Side-chain swaps in an antibody Fv against a phage protein

The target was a phage protein from Cyanophyceae: MKVGDLVRLKQPFRPTITSPETFYFGKVAGIIATESDPEVLVYLCNSDGSEIYVDELGYQAIYSFRLDEVEC

The starting Fv, with heavy (HC) and light (LC) chains each numbered sequentially, was: VH: EVQLVESGGGLIQPGGSLRLSCSASEFLYYGSPLTWVRQAPGKGLEWVSIIRNRTSTRYADSVKGRFSISRDDSRNTLYLQMNSLRAEDTAVYYCARGTLWEDGGILVMALDIWGQGTMVTVSS VL: QSALTQPPSASGSPGQSVTISCTGTRSDIGDDGYVSWYQQHPGKAPKLIISETNKRPSGVPARFSGSKSGNRASLTVSGLQTEDEADYYCSSLDRKIFVVVFGTGTKVTVL

Predicted structure:
């Protein structure tokens, strides 16, 4: 796993309480590779990574998952 | 306008426990980084804890093993469970929302929304 | 864990400029890292006034500006006004675990 990889979210993810928008994929933006609590930082995206979620503030916001919450 | 409101502060004896809450308006997103920052009387800001997802948590060394951060996204609420409290934990506790993004290949986070703070006093 | 280093105080007369330094390490500010600045009036919560080293959020007066050279950042308040009397904190992101690190704080006094 490296920056730019497409990953599948094991649990569908909703970035906002008020929107029904749900994401099944992420594009890796960073990795925190600690031995006790590794994290994968992702952009939320469609199935081929071509469309990145933009939040209501206009950011391509980055979300964190545990390594065991994603698969390649 | 997004607002954060802390509650649950008060006076507690050393060794005691206290749970802080931080309620947010409907603008708080799932998975948004949420942070506890404290400030002892007359002192500077000290990062305490962050939760970036429901389970991705980090703690300052001074509170590891004693404090636990959690969130309930259905209630739009952040919690800080503080156990084994010490006099040096006396502070105003702020909750704050971070936004994480990228600029020029570098990850950036800023705390763009802060609550008013809640005072925790640990004294005999 | 490590705090970014700031001078404990700075002062100026109305209309003058005040510059506050913030020095970090390779793992936070470094050559490529970004710096944020927060203003805190007595009894109030901190307020973000500079992000991404030099960007002002909406509503922040243009007299606040930020810059960086290597691991040293600066906040400049030009045209100093009495309401600028406050504590100022820099912060950066620790780039190993992506948590916020704060500076030691600078009290600005308007003479």
């Amino acid at each position: 796993m490296k920056v730019g990889d497409l990953v599948r979210l094991k649990q569908p993810f909703r970035p906002t309480i008020t929107s029904p928008e749900t994401f099944y994929f992420g594009k890796v933006a960073g990795i925190i590779a600690t031995e006790s609590d590794p994290e994968v930082l992702v952009y939320l995206c469609n199935s081929d990574g071509s469309e990145i979620y933009v939040d209501e503030l206009g950011y391509q916001a980055i979300y964190s998952f545990r390594l065991d919450e994603v698969e390649c | 306008e997004v607002q954060l409101v802390e509650s649950g502060g008060g006076l507690i004896q050393p060794g005691g426990s206290l749970r802080l809450s931080c309620s947010a308006s409907e603008f708080l997103y799932y998975g948004s980084p949420l942070t506890w920052v404290r400030q002892a009387p007359g002192k500077g800001l000290e990062w305490v804890s962050i939760i970036r997802n429901r389970t991705s948590t980090r703690y300052a060394d001074s509170v590891k093993g004693r404090f636990s951060i959690s969130r309930d996204d259905s209630r739009n609420t952040l919690y800080l469970q503080m156990n084994s409290l010490r006099a040096e934990d006396t502070a105003v506790y702020y909750c704050a929302r971070g936004t994480l993004w990228e600029d020029g290949g570098i990850l950036v986070m800023a705390l763009d929304i802060w609550g008013q703070g809640t005072m925790v006093t640990v004294s005999s | 864990q490590s705090a970014l280093t700031q001078p404990p105080s700075a002062s100026g007369s109305p209309g003058q400029s005040v510059t506050i330094s913030c020095t970090g390490t390779r793992s936070d500010i470094g050559d490529d890292g970004y710096v944020s600045w927060y203003q805190q009036h007595p009894g109030k919560a901190p307020k973000l006034i500079i992000s991404e080293t030099n960007k002002r959020p909406s509503g922040v007066p243009a007299r606040f500006s930020g810059s960086k050279s290597g691991n040293r950042a600066s906040l400049t308040v030009s045209g100093l006004q009495t309401e600028d009397e406050a504590d100022y904190y820099c912060s950066s992101l620790d780039r190993k675990i992506f948590v916020v690190v704060f500076g030691t704080g600078t009290k600005v006094t308007v003479l």

All structures and binding effects described here were predicted by computation, and none was measured.

(1) The first candidate carried HC G31S/S56E/E102D. In the starting design, HC G31 grazed target F13 and Y63, HC S56 lay against target E39 and hydrogen-bonded to target S64, and HC E102 hydrogen-bonded to target Y43. The predicted effect was strongly negative. No reliable complex emerged, and the swaps were discarded. Repulsion between HC E56 and target E39 may have contributed, but the three effects could not be separated.

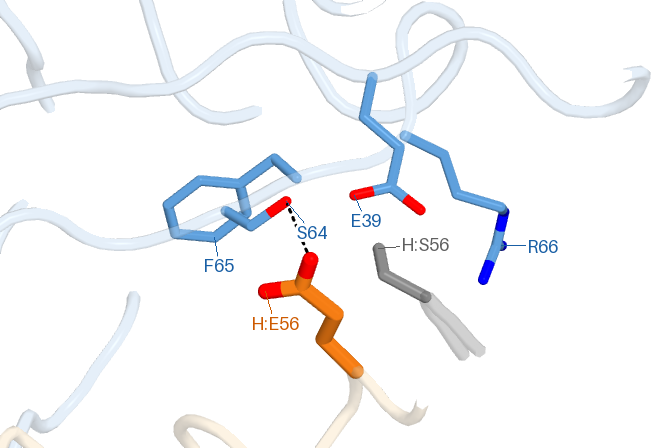
HC S56E is shown near target E39, S64 and R66, with the old side chain gray, the new one orange and the target blue. Each close-up shows one of several predicted models, with close polar atoms joined by dashes; the text goes by what most predictions agree on, which may be fewer bonds.

(2) HC L107F replaced a CDR-H3 leucine that only brushed target L41 and I62. This candidate was predicted to bind more tightly and became the parent sequence, the base for subsequent swaps. The phenylalanine rested against target A29 and I62, suggesting that its larger ring reached a hydrophobic strand surface that leucine had left poorly covered.

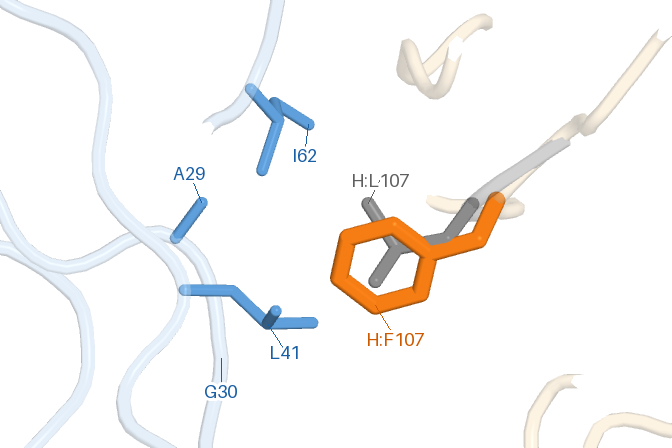
HC L107F is shown with target A29, G30, L41 and I62.

(3) HC R54D reversed the charge of a CDR-H2 residue with no persistent target contact. It was predicted to be deleterious and was dropped. Aspartate also found no partner, although HC Y29 and T99 gained contacts with target E56 and Y59, respectively. The contacts did not explain the loss; longer-range repulsion from the acidic target was one possibility.

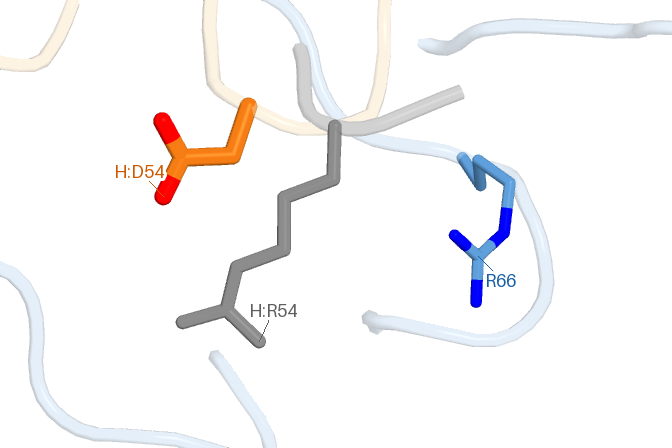
HC R54D is shown near target R66.

(4) HC L100A shortened a CDR-H3 leucine that packed against target L41 and I62 and shared a backbone hydrogen bond with the latter. The candidate was predicted to bind much more weakly and was rejected. It could not be placed reliably on the target, perhaps because the leucine had anchored the loop to that hydrophobic pair.

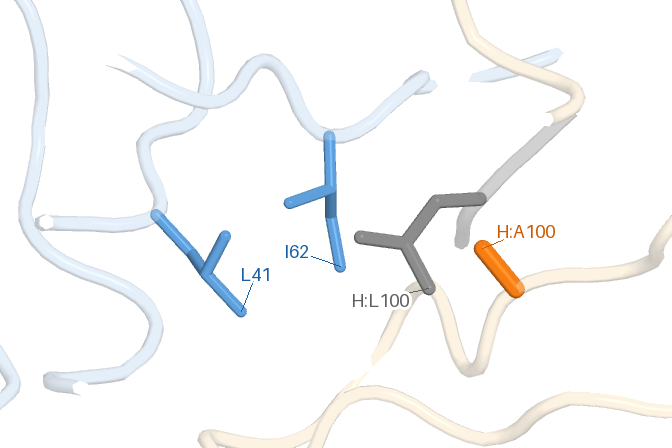
HC L100A is shown beside target L41 and I62.

(5) HC G31N/T55E/S56Y altered three positions. The glycine had lightly touched target F13, Y63 and S64, the threonine had hydrogen-bonded to target R66, and the serine had contacted target D37 and E39. The combination was predicted to be neutral and was not kept. HC N31 hydrogen-bonded to the target S64 backbone, HC E55 lay against target R66, and HC Y56 spread across target T34, D37, P38, E39 and R66. Loss of the salt bridge from HC R58 to target E39 may have offset these gains.

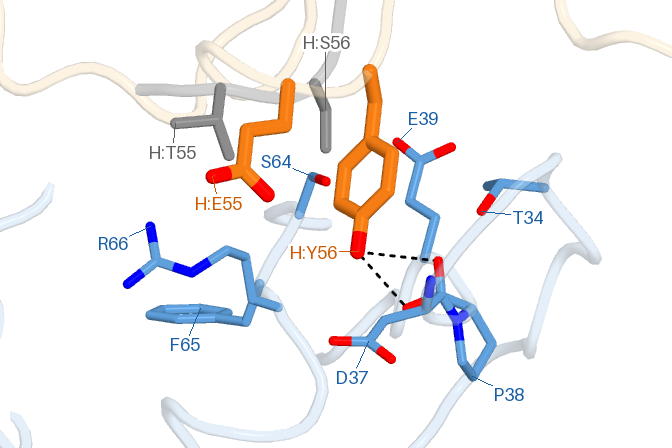
HC T55E/S56Y is shown with target T34, D37, P38, E39 and R66.

(6) HC W101Y exchanged the CDR-H3 aromatic residue that leaned on target Y59. The predicted effect was positive, and the swap entered the parent sequence. Tyrosine kept that contact, while HC Y30 gained packing against target P15, T16 and I17. The smaller ring may have let CDR-H1 settle closer.

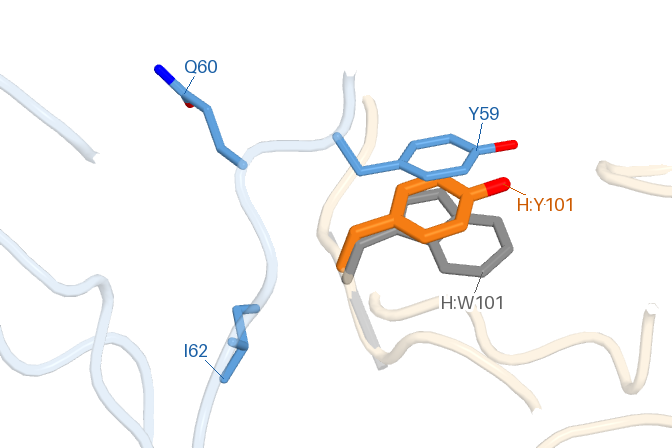
HC W101Y is shown with target Y59, Q60 and I62.

(7) HC Y101A removed the ring that lay against target Y59. Weaker binding was predicted, so tyrosine stayed. Alanine made only a glancing contact with target I62, implying that the aromatic packing had been useful.

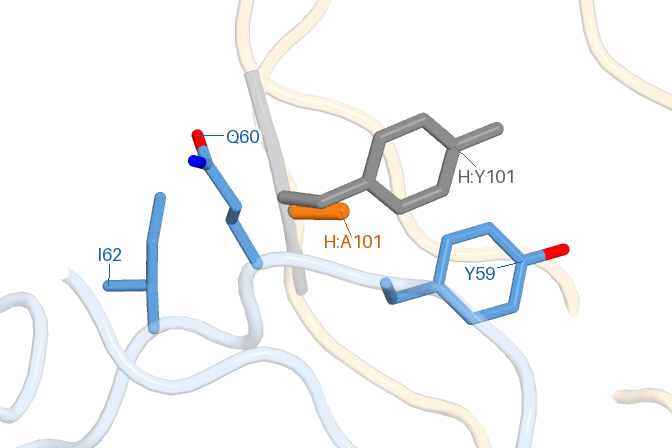
HC Y101A is shown near target Y59, Q60 and I62.

(8) HC S56V replaced a hydroxyl that hydrogen-bonded to target S64. The swap was predicted to be neutral, and the parent sequence stood. Valine packed against target E39, S64 and F65, and HC T55 gained a hydrogen bond to target R66, plausibly compensating for the lost bond.

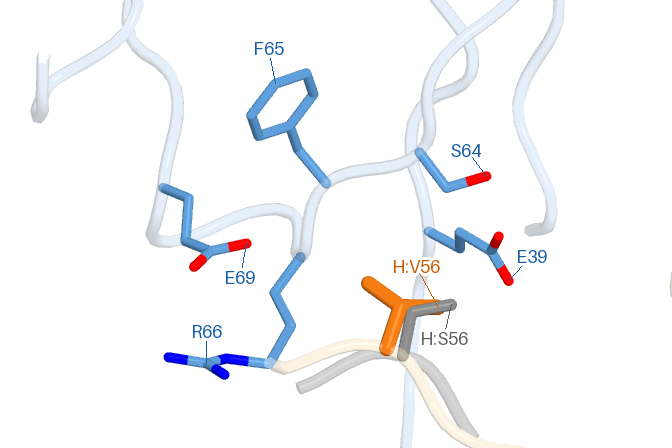
HC S56V is shown with target E39, S64, F65 and R66.

(9) HC N53D changed a CDR-H2 amide that hydrogen-bonded to the target S64 backbone. Its predicted effect was negative, and it was set aside. The bond disappeared and the new carboxylate sat near target E69, where like charges probably repelled.

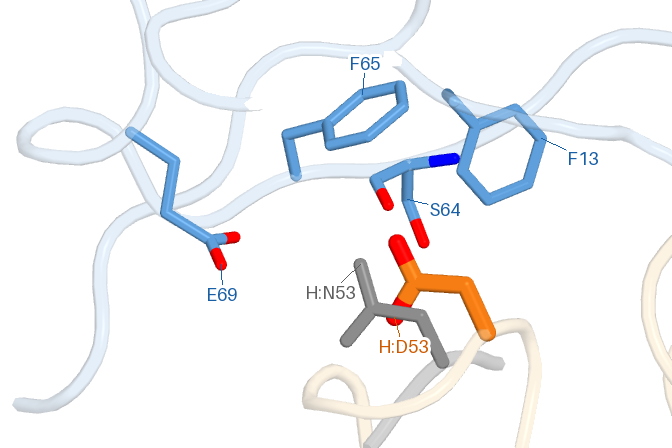
HC N53D is shown with target F13, S64, F65 and E69.

(10) HC Y29N/Y30R/T99V spanned CDR-H1 and CDR-H3. In the parent sequence, HC Y29 had no lasting contact, HC Y30 lay along target R14 to I17, and HC T99 touched target Y59 and A61. The set was predicted to be beneficial, and all three swaps were carried forward. HC N29 packed against target P15 and Y63 and hydrogen-bonded to target E56 and Y63. HC R30 met target F13, P15 and I17, with a backbone hydrogen bond to the proline, while HC V99 retained target Y59. The new polar bonds offered a plausible explanation, but no swap was tested alone.

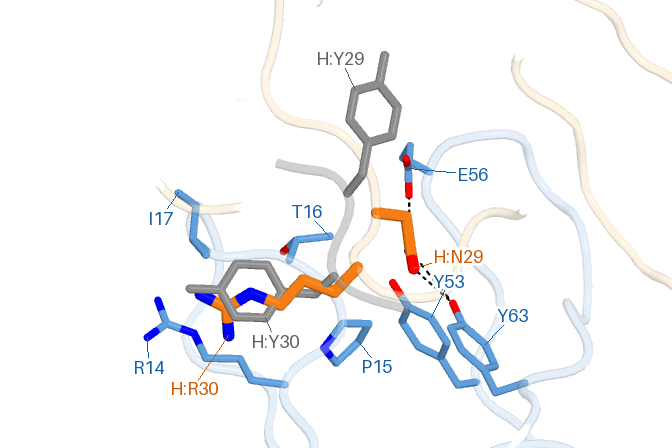
HC Y29N/Y30R is shown with target R14 to I17, E56 and Y63.

(11) HC L100A was made in the new parent sequence, where leucine still contacted target L41 and I62. It was predicted to be strongly deleterious and was not retained. Alanine preserved the backbone hydrogen bond to target I62 but lost the packing against both residues, pointing to the hydrophobic side chain as the important feature.

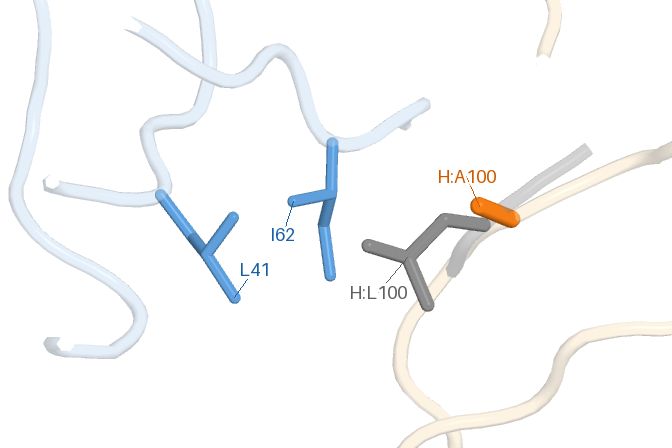
HC L100A is shown facing target L41 and I62.

(12) HC T55S/L100I/F107H changed a threonine touching target R66 and E69, the leucine on target L41 and I62, and the phenylalanine on target A29 and I62. This candidate was predicted to bind far more weakly and was discarded. No dependable binding geometry was found. Isoleucine's different branching or histidine's polarity may have disturbed the hydrophobic patch, although no single cause was isolated.

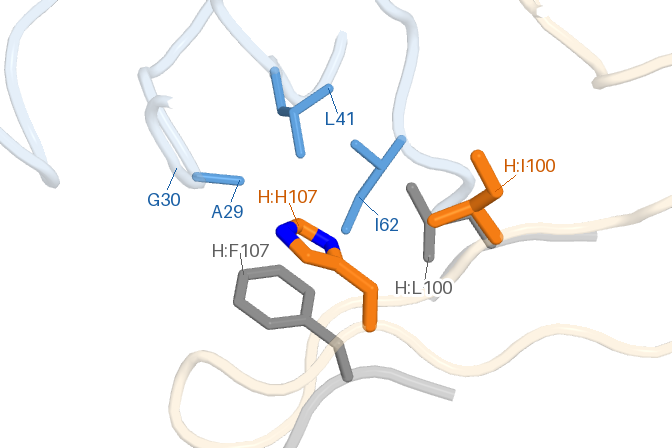
HC L100I/F107H is shown with target A29, G30, L41 and I62.

(13) HC A110T enlarged a CDR-H3 residue that made no consistent contact with the target. Predicted binding was essentially unchanged, and alanine was kept. Threonine did not engage the target either, as expected for a position outside the interface.

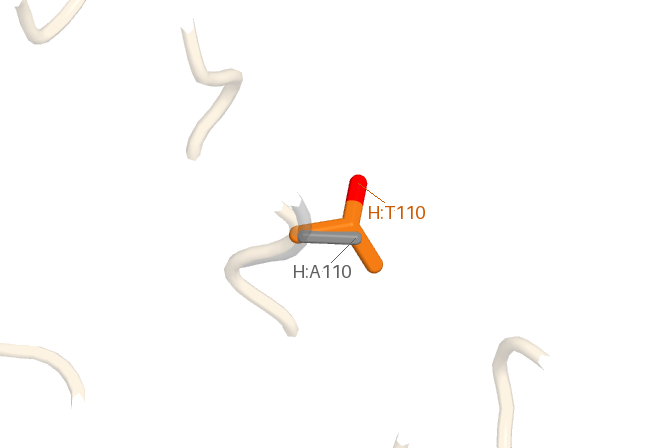
HC A110T is shown with no target residue close enough to draw.

(14) HC G31S, now alone, added a side chain where glycine had skimmed target F13 and Y63. The predicted effect was strongly negative, so glycine remained. Serine packed against target Y63, while HC N29 lost its contacts with target Y63 and P15. Serine may thus have displaced its neighbour. Size alone was an unlikely explanation, since asparagine had been tolerated in candidate 5, albeit alongside other swaps and before HC N29 was present.

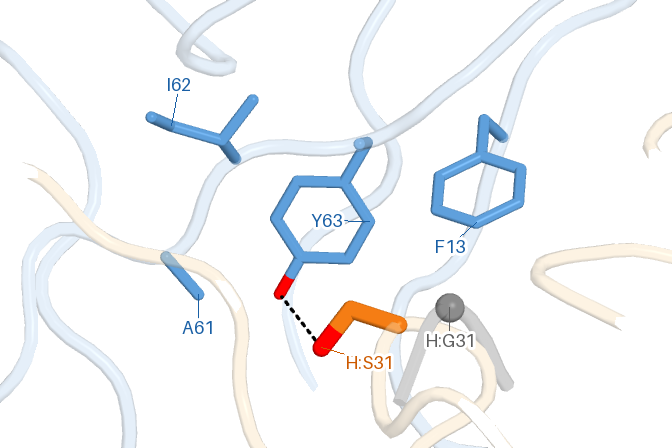
HC G31S is shown with target F13, A61, I62 and Y63.

(15) HC Y101K put a flexible, charged chain in place of the ring on target Y59. The swap was predicted to be deleterious and was dropped. Lysine scarcely reached target Y59 and I62. Despite some gains elsewhere, HC V99 lost target Y59 and HC N29 lost its hydrogen bond to target E56. As with alanine, missing aromatic packing was the likely cause.

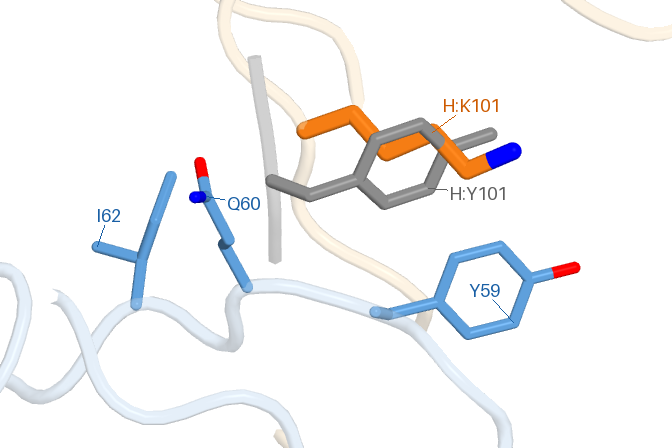
HC Y101K is shown beside target Y59, Q60 and I62.

(16) HC F107D replaced the ring covering target A29 and I62 with a carboxylate. Much weaker binding was predicted, and phenylalanine was retained. The complex could not be modelled with confidence, consistent with the cost of burying a charge against a nonpolar surface.

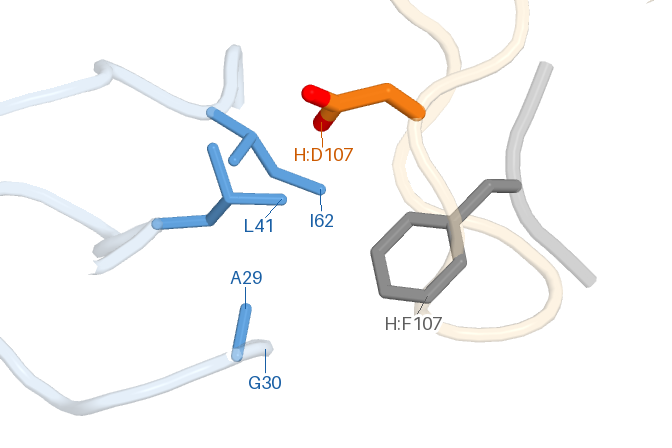
HC F107D is overlaid on the parent sequence's pose, near target A29, G30, L41 and I62.

(17) HC F27S removed a CDR-H1 ring that rested on target I17. The predicted effect was neutral, and the swap was not adopted. Serine only grazed that residue, suggesting that the ring's contact contributed little.

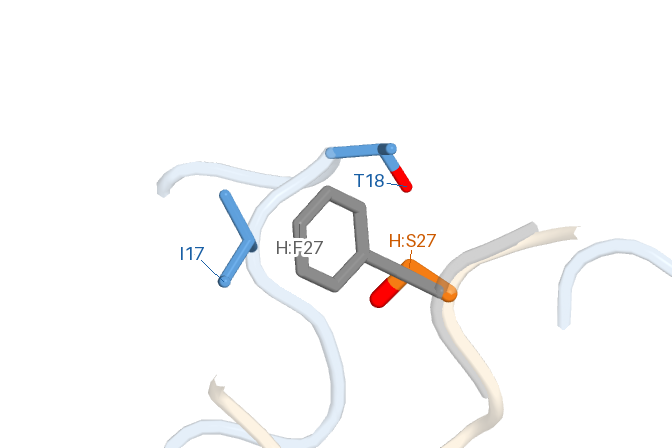
HC F27S is shown with target I17 and T18.

The best design overall was candidate 10, carrying HC Y29N/Y30R/T99V/W101Y/L107F and an unchanged LC: VH: EVQLVESGGGLIQPGGSLRLSCSASEFLNRGSPLTWVRQAPGKGLEWVSIIRNRTSTRYADSVKGRFSISRDDSRNTLYLQMNSLRAEDTAVYYCARGVLYEDGGIFVMALDIWGQGTMVTVSS VL: QSALTQPPSASGSPGQSVTISCTGTRSDIGDDGYVSWYQQHPGKAPKLIISETNKRPSGVPARFSGSKSGNRASLTVSGLQTEDEADYYCSSLDRKIFVVVFGTGTKVTVL

It was predicted to bind much more tightly than the starting Fv, with moderate confidence in the modelled interface.

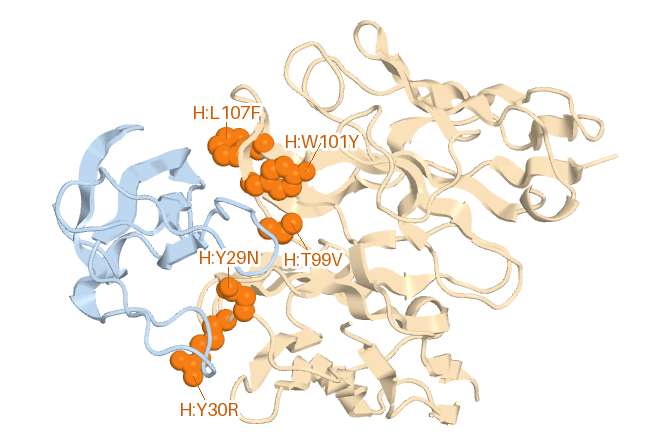
The final complex is shown with the target pale blue, the binder pale orange and side chains that differ from the start as orange spheres.

Overall, the predictions favored hydrophobic coverage of the target's strands: leucine at HC 100 on target L41 and I62, and phenylalanine at HC 107 on target A29 and I62. LC F98, which was never varied, extended this patch to target I32. Target Y59 was best met by an aromatic residue at HC 101, with tyrosine preferred to tryptophan. HC N29, R30 and V99 were favored as a set, with the first two engaging the target loop around P15 and the asparagine hydrogen-bonding to target E56 and Y63. In CDR-H2, the preferred design kept a neutral amide at HC 53 for the target S64 backbone, and salt bridges from HC R52 and R58 to target E39.

The predictions disfavored aspartate at HC 53, 54 or 107, truncation of HC L100, loss of the ring at HC 101, and serine at HC 31. HC 27, 56 and 110 tolerated some changes without benefit, and extra contacts alone did not ensure tighter predicted binding.